Side-chain swaps in a minibinder for an AraC/XylS-type protein

The surface this binder covers is part helix and part loop, with hydrophobic side chains set among polar ones. It belongs to an HTH araC/xylS-type domain-containing protein from Parabacteroides sp. An277, and the binder is a helical miniprotein of 66 residues. All structures and binding verdicts here come from computation, not experiment.

Target sequence: MGNLCRKTGKIGRNHLNLPQKSKMEPFTFKKITVEDVYVSVLEAKRIRNAEGWEKVLPVDKQPAPTGSLVMDAVARFLAVRRGATPSELASWLQMDNGTLRRIFLYLTGLPSADFLAQYRLLQAKEWLASTDLSLTEVGERCGFTTLSAFSAWFIRWAKVAPRDYRHRNRPANFRDWYRWK

Starting binder: MIQYMKTFFEAAETEEELEALYEEFLEMLESGELKEAFGLTPEQELQVFLDAIAMRVARRQALREQ

Predicted starting complex, target first:
Amino acid sequence: MGNLCRKTGKIGRNHLNLPQKSKMEPFTFKKITVEDVYVSVLEAKRIRNAEGWEKVLPVDKQPAPTGSLVMDAVARFLAVRRGATPSELASWLQMDNGTLRRIFLYLTGLPSADFLAQYRLLQAKEWLASTDLSLTEVGERCGFTTLSAFSAWFIRWAKVAPRDYRHRNRPANFRDWYRWK
Amino acid sequence: MIQYMKTFFEAAETEEELEALYEEFLEMLESGELKEAFGLTPEQELQVFLDAIAMRVARRQALREQ
């Protein structure tokens, strides 16, 4: 115990002793979903409160806790980093891509690439249904350099074209219901 | 265990110190010192590793905002 303090100087283990009889709580695994991590791209939206009234309220940009500290950090990163790739996430967590893939398989049941694609799909759908951003701008925010690449990707995942998704899902009065940047 | 880790990483006052503490923590995990002290199963060792990654990131961000 005391000998470990000398490896890290004054700030290492000299402030902390390892406990003699500490036990960790039993580990309870709950698969973390894209929904558990998702933070809305909007600044405000119409929501129904606990009493059933509908109001336009600011979006809470603080992700809800997932039970995994690393996935809570991922949620915060994805909330501010548009079009994040698996490699960018791995670099931000200071790990290699293989480790990232294994961590995501363990925690979510999905490879990191598929998890990020599903996250990106939720973002795209929300921008299309809630804003006047052009299809090109939505695609750029999703990390695509061309509208055609975004469109092909969106059709593959959503099974409809982005323009058609917007037509079907964006209310006429969306400016009264949503705020975005 | 969580509180031990928080106090351990919060002691870093520079990014250089944080990296040194992170490497020391990984050495304690690899050596079995943490397993012995806390009675960790292999799955709990993985969870401790994941928590260390998260705490390193959180401390790095806090140091950059000073």

Each trial makes its swaps in the parent sequence, the best binder so far, and is compared with it. Swaps are always in the binder.

1. M1E and E24R change Met1, which rests against target Met24, and Glu24 in helix 2, which forms a salt bridge with target Arg13. Would you expect the pair to help the binder engage? No, it is predicted to hinder engagement severely, and is dropped. No reliable pose emerges. Reversing the charge beside Arg13 may contribute in this parent, but the two swaps cannot be separated.

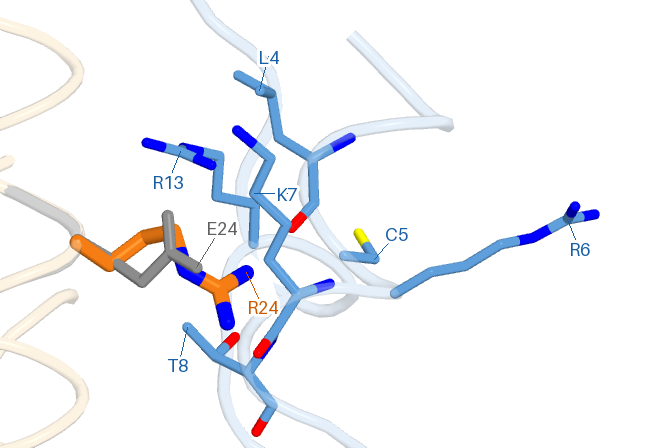
E24R near target Arg6, Thr8 and Arg13, with the variant laid onto the earlier pose; close-ups show old side chains in gray, new ones in orange and target residues in blue. Here and below, any dashes link polar atoms that lie close in one sampled model; the discussion ignores those that don't recur across predictions.

2. R60I replaces an arginine in helix 4 that hydrogen-bonds to target Gln94 and the backbone of Trp92. Which tag fits: better, worse or tie? Far worse, by prediction, so Arg60 stays. The binder has no dependable placement. Isoleucine is shorter and its side chain cannot hydrogen-bond, which probably removes a polar anchor.

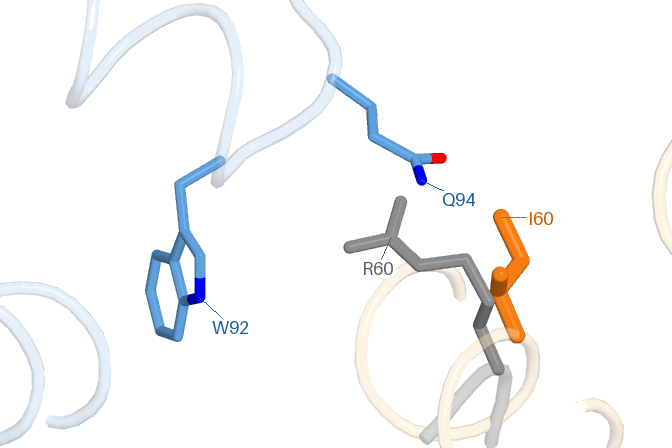
R60I beside target Trp92 and Gln94.

3. Y4I and E17P alter Tyr4 in helix 1, which lies on target Leu16 and Leu18, and Glu17 in helix 2, which touches target Ile11. Before ordering this pair, ask: does it hurt binding? Yes, predicted binding suffers badly, and neither swap is kept. The complex cannot be modelled with confidence. Proline may disturb helix 2 and isoleucine offers less surface than tyrosine, so either could be responsible.

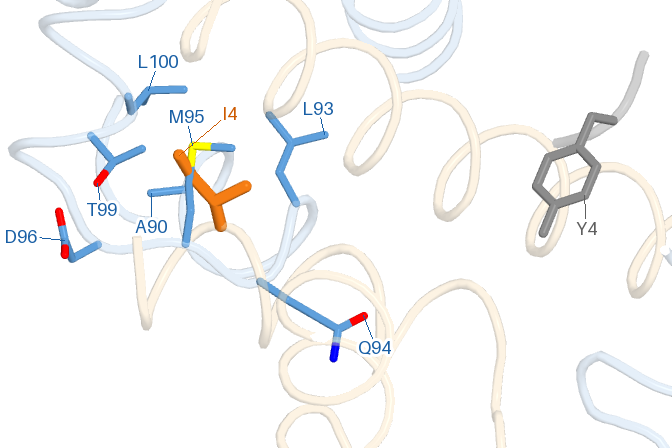
Y4I with target Leu93, Gln94 and Met95, the variant laid onto the earlier pose.

4. T7S trims a helix 1 threonine that touches target Leu16. True or false: this favors binding? False; binding is predicted to be about the same, and the parent sequence stands. Ser7 has no stable partner, and binder Tyr4, Ala37 and Gln44 lose contacts with target Leu16, Leu18 and Met24, respectively. These contacts apparently contribute little here.

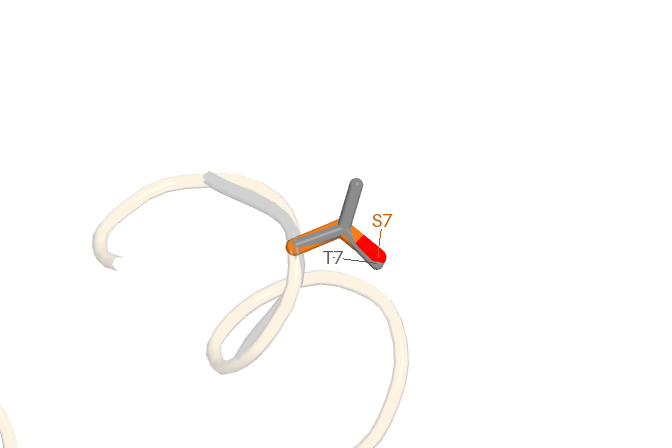
T7S, with the old binder laid onto the new pose and no target residue close enough to draw.

5. F49Y adds a hydroxyl to a helix 4 ring that has no consistent target contact. Would you expect it to help? Yes, it is predicted to help, and F49Y enters the parent sequence. Tyr49 grazes target Thr99 and Ile103. Binder Glu19 gains a hydrogen bond to target Gln94, while binder Glu43 loses one to target Tyr106. A ring with a polar tip may suit this partly polar spot, though such light contact does not fully explain the gain.

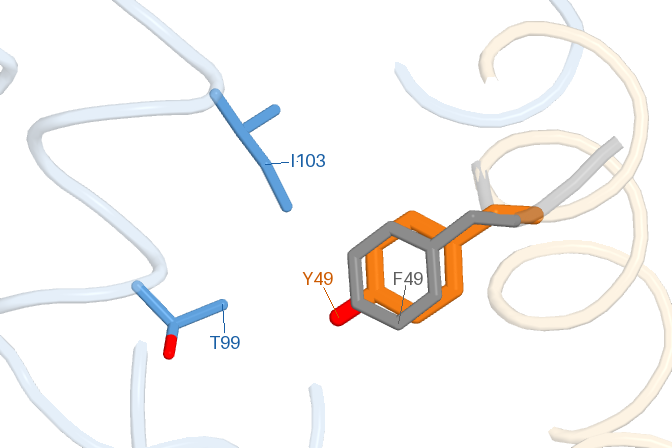
F49Y beside target Thr99 and Ile103.

6. A37V enlarges a helix 3 alanine that only brushes target Pro19. Is the variant better, worse or tied? The prediction is a tie, and the swap is not adopted. The pose shifts, Val37 meets target Leu4, and binder Gln44 leaves target Phe27. One hydrophobic contact may simply offset the loss of another.

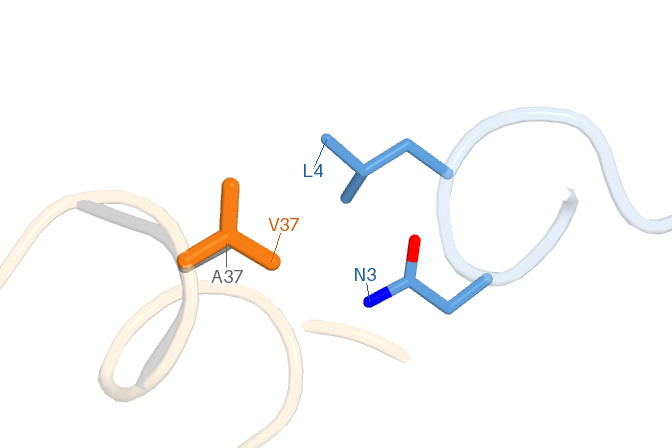
A37V near target Asn3 and Leu4, with the old binder laid onto the new pose.

7. A37G and V57N change that same alanine, near target Pro19, and Val57 in helix 4, which sits against target Trp92 and Leu93. Does the pair hurt binding? Yes, heavily in the prediction, so both are discarded. No convincing pose is found. Glycine could loosen helix 3, and asparagine brings a polar amide to a hydrophobic patch; this trial cannot tell those effects apart.

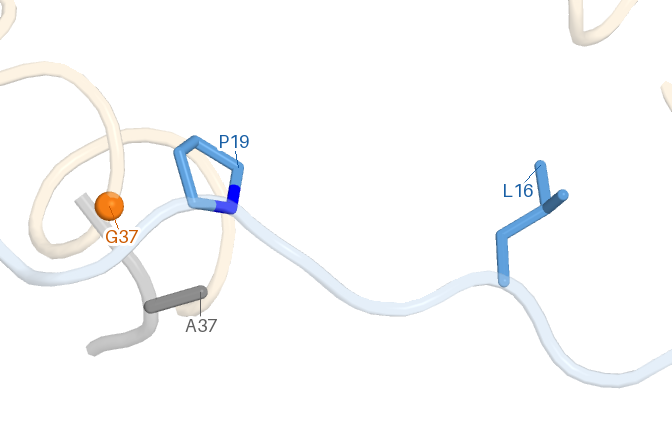
A37G near target Leu16 and Pro19.

8. Q47L replaces a helix 4 glutamine lying against target Phe27. True or false: leucine here favors binding? False; it is predicted to disfavor binding strongly, and Gln47 remains. Leu47 still reaches Phe27, and binder Leu21 and Glu24 gain contacts with target Ile11 and the Arg13 backbone. However, binder Glu19, Val48 and Leu50 lose target Gln94, Met24 and Tyr106, respectively. The swap seems to unsettle the wider interface, even though leucine suits an aromatic neighbor.

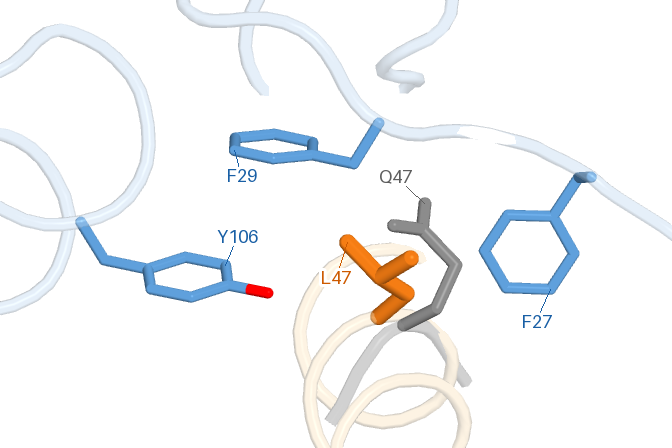
Q47L among target Phe27, Phe29 and Tyr106.

9. E33R and F38L both fall in helix 3, where Glu33 forms a salt bridge with target Arg13 and Phe38 leans on target Ser22. Should they help engagement? No, the model has them hindering it greatly, and they are set aside. In a shifted pose, Arg33 finds no lasting partner, Leu38 contacts target Leu18, and binder Val48 loses target Met24. The broken charge pair is a plausible cause, but so is the missing ring.

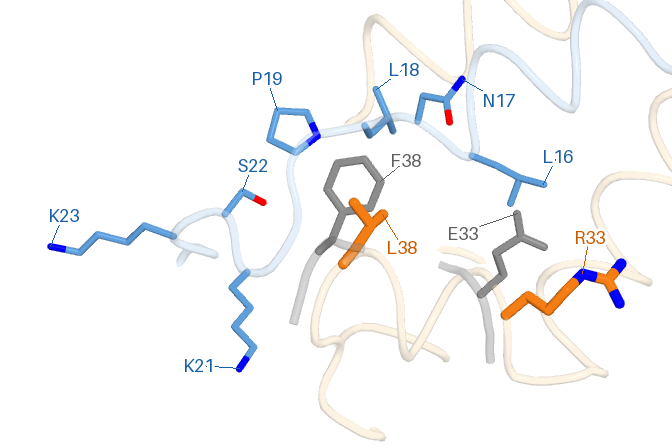
F38L and E33R, with target Leu18, Pro19 and Ser22.

10. Y4S removes the helix 1 ring that rests on target Leu16. How would you tag it: better, worse or tie? Worse, according to the prediction, so Tyr4 is retained. Ser4 only skims target Leu16 and Asn17. A small polar side chain probably covers the leucine too poorly.

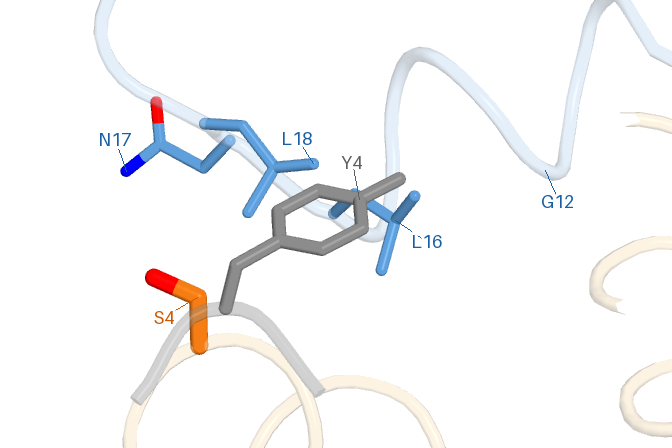
Y4S near target Leu16, Asn17 and Leu18.

11. M1I changes the binder's first residue, which contacts target Met24. Before it goes on an order, does it hurt binding? No, it is predicted to be essentially neutral, and the parent sequence is unchanged. The binder adopts a different pose in which Ile1 makes no persistent contact. The Met1 contact therefore looks dispensable, suggesting that its loss alone does not explain trial 1.

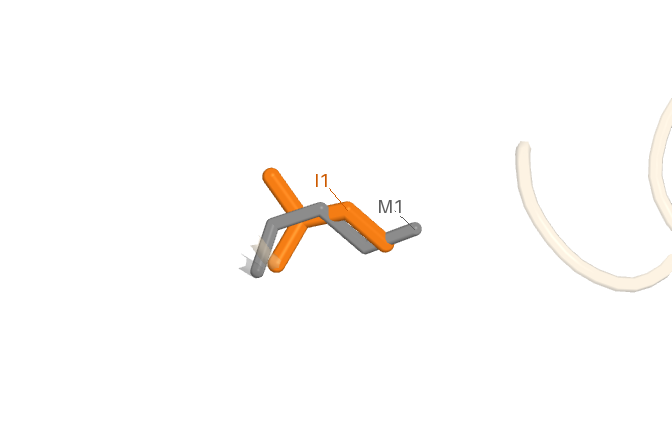
M1I, with the old binder laid onto the new pose and no target residue within drawing range.

12. E33W and Q47E replace Glu33, the salt-bridge partner of target Arg13, and Gln47, the neighbor of target Phe27. True or false: together they favor binding? False; computed binding is far poorer, and neither is carried forward. The pose changes, and neither new side chain holds on to the target. Both positions also change in earlier unfavorable trials, so the blame cannot be assigned to one.

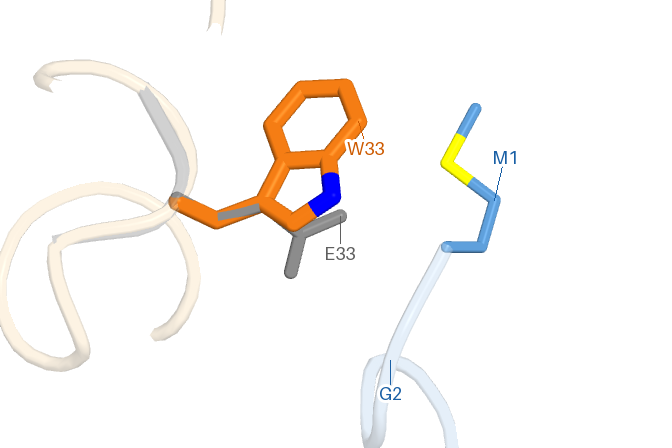
E33W near target Met1 and Gly2, with the old binder laid onto the new pose.

13. E24F puts an aromatic ring in helix 2, where Glu24 pairs with target Arg13. Would you expect it to help? No, engagement is predicted to fall sharply, and Glu24 stays. Phe24 settles against target Leu4 and Leu16, binder Ala20 gains target Thr8, and binder Gln44 loses target Met24. In this parent, the new hydrophobic contacts apparently cannot make up for the salt bridge.

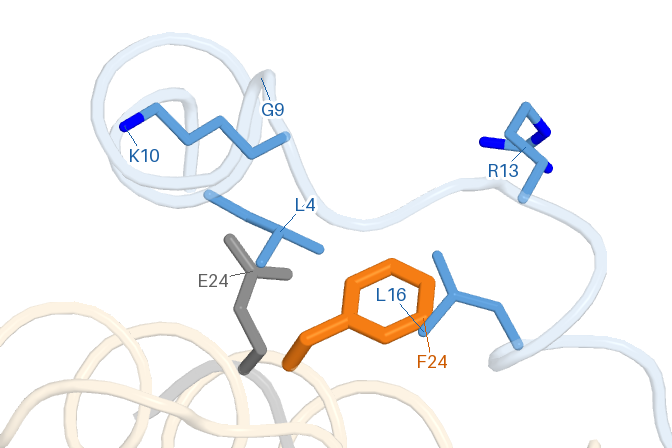
E24F among target Leu4, Arg13 and Leu16.

14. A54L enlarges a helix 4 alanine nestled against target Leu69 and Val70. Better, worse or tie? The computed result is far worse, so the alanine is kept. No trustworthy pose remains. The helix probably lies so close to the target here that leucine has no room.

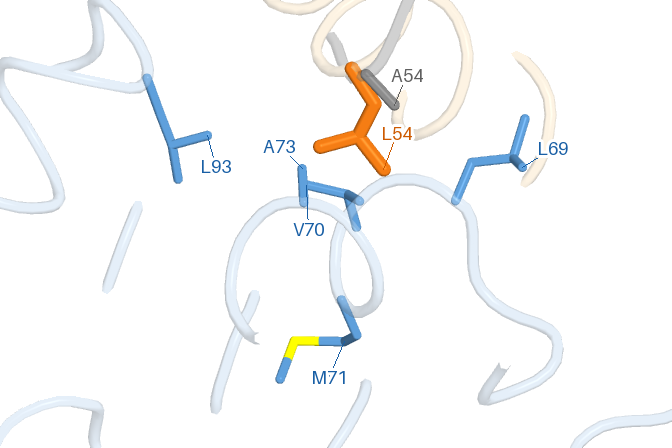
A54L with target Leu69, Val70 and Leu93, the variant laid onto the earlier pose.

15. L40I changes the shape of a loop leucine that touches target Met24. Does this hurt binding? Yes, binding is expected to suffer, and the swap is left behind. Ile40 makes no steady contact, and binder Arg56 loses its hydrogen bond to the target's Gln94 backbone. Branching closer to the backbone may alter the loop and the seating of helix 4 after it.

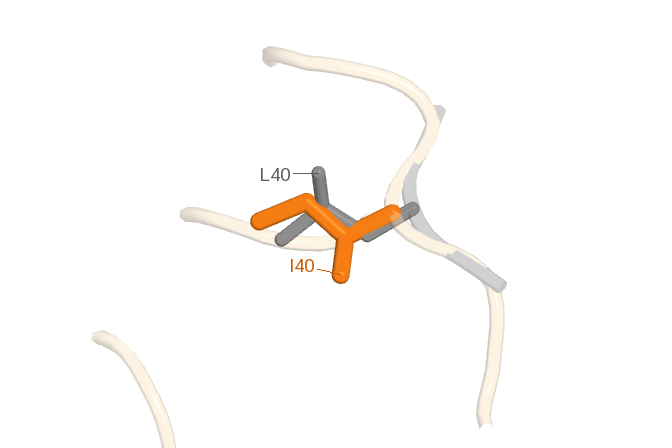
L40I, with the old binder laid onto the new pose and no target residue near enough to show.

16. E19W and M55F replace Glu19 in helix 2, which hydrogen-bonds to target Gln94, and Met55 in helix 4, which lightly touches target Leu69. True or false: the pair favors binding? True, by prediction, and both join the parent sequence. The pose shifts, with Trp19 lying against Gln94 and Phe55 against Leu69. Binder Arg56 moves its backbone hydrogen bond from target Gln94 to Leu93 and stops packing against Gln94, while binder Val57 loses Leu93. Broader coverage by the rings may explain the gain, but neither can be credited alone.

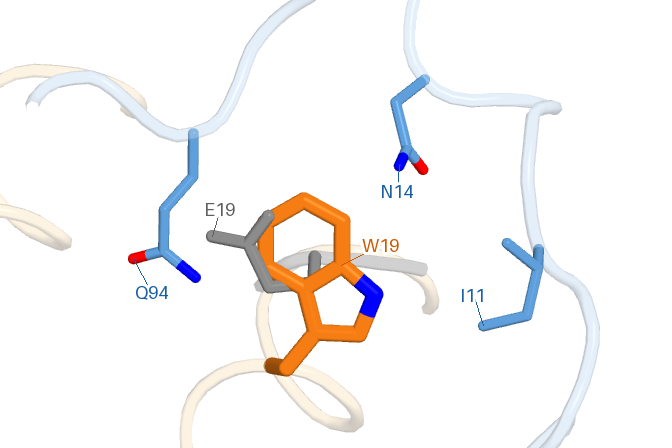
E19W near target Ile11, Asn14 and Gln94.

17. E24R and L29I are both in helix 2, where Glu24 now just grazes target Arg6 and Leu29 contacts target Leu16. Would you expect them to help? No, predicted engagement is about the same, and the parent sequence stands. The pose shifts and neither new residue keeps a target contact. Unlike in trials 1 and 13, Glu24 has no salt bridge to lose, which may explain the tolerance.

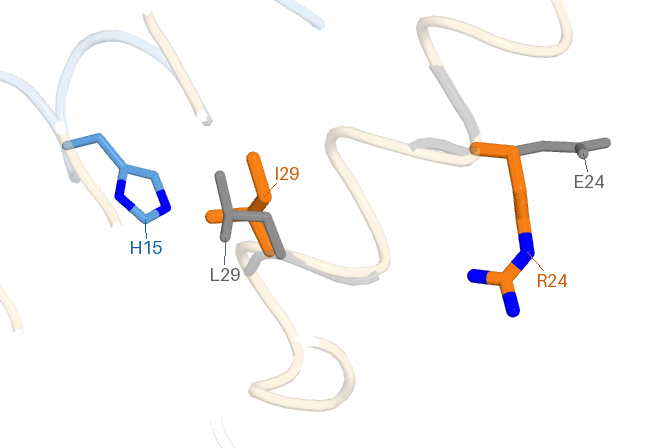
E24R and L29I with target His15, the old binder laid onto the new pose.

The best design overall is that of trial 16, carrying F49Y, E19W and M55F. It is predicted to bind far better than the starting binder, with a confidently modelled interface.

Final binder: MIQYMKTFFEAAETEEELWALYEEFLEMLESGELKEAFGLTPEQELQVYLDAIAFRVARRQALREQ

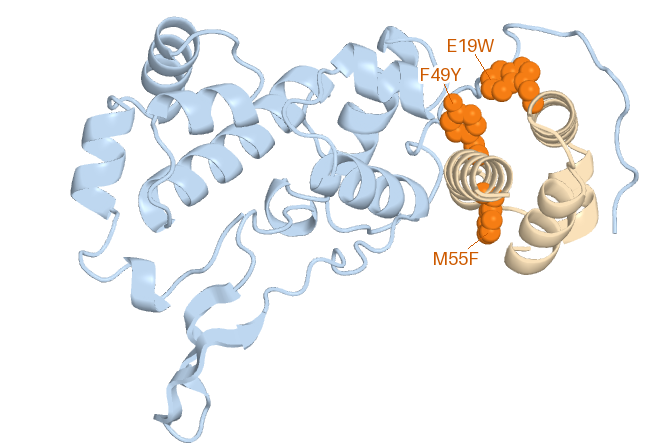
The final complex, with the target pale blue, the binder pale orange and the side chains that differ from the start as orange spheres.

The predictions favor an interface carried mainly by binder helix 4. Its hydrophobic face places Leu46 on target Leu18, Pro19 and Tyr106, Leu50 on Ile103, Tyr106 and Leu107, Ile53 on Val70 and Met95, and Val57 on Trp92. Binder position 54, against target Leu69 and Val70, appears to need a small side chain. Long hydrogen-bond donors suit the target's Trp92 to Gln94 stretch, which binder Arg56 and Arg60 both engage.

Around this core, the predictions favor tyrosine at binder position 49, which ends up on target Leu16, and the combination of Trp19 on target Gln94 with Phe55 on target Leu69. They argue against bulk at binder position 54, isoleucine at 40 or 60, leucine at 47 and serine at 4. They also favor keeping an acidic binder residue wherever it pairs with target Arg13, although those pairings depend on the pose and are absent from the final model.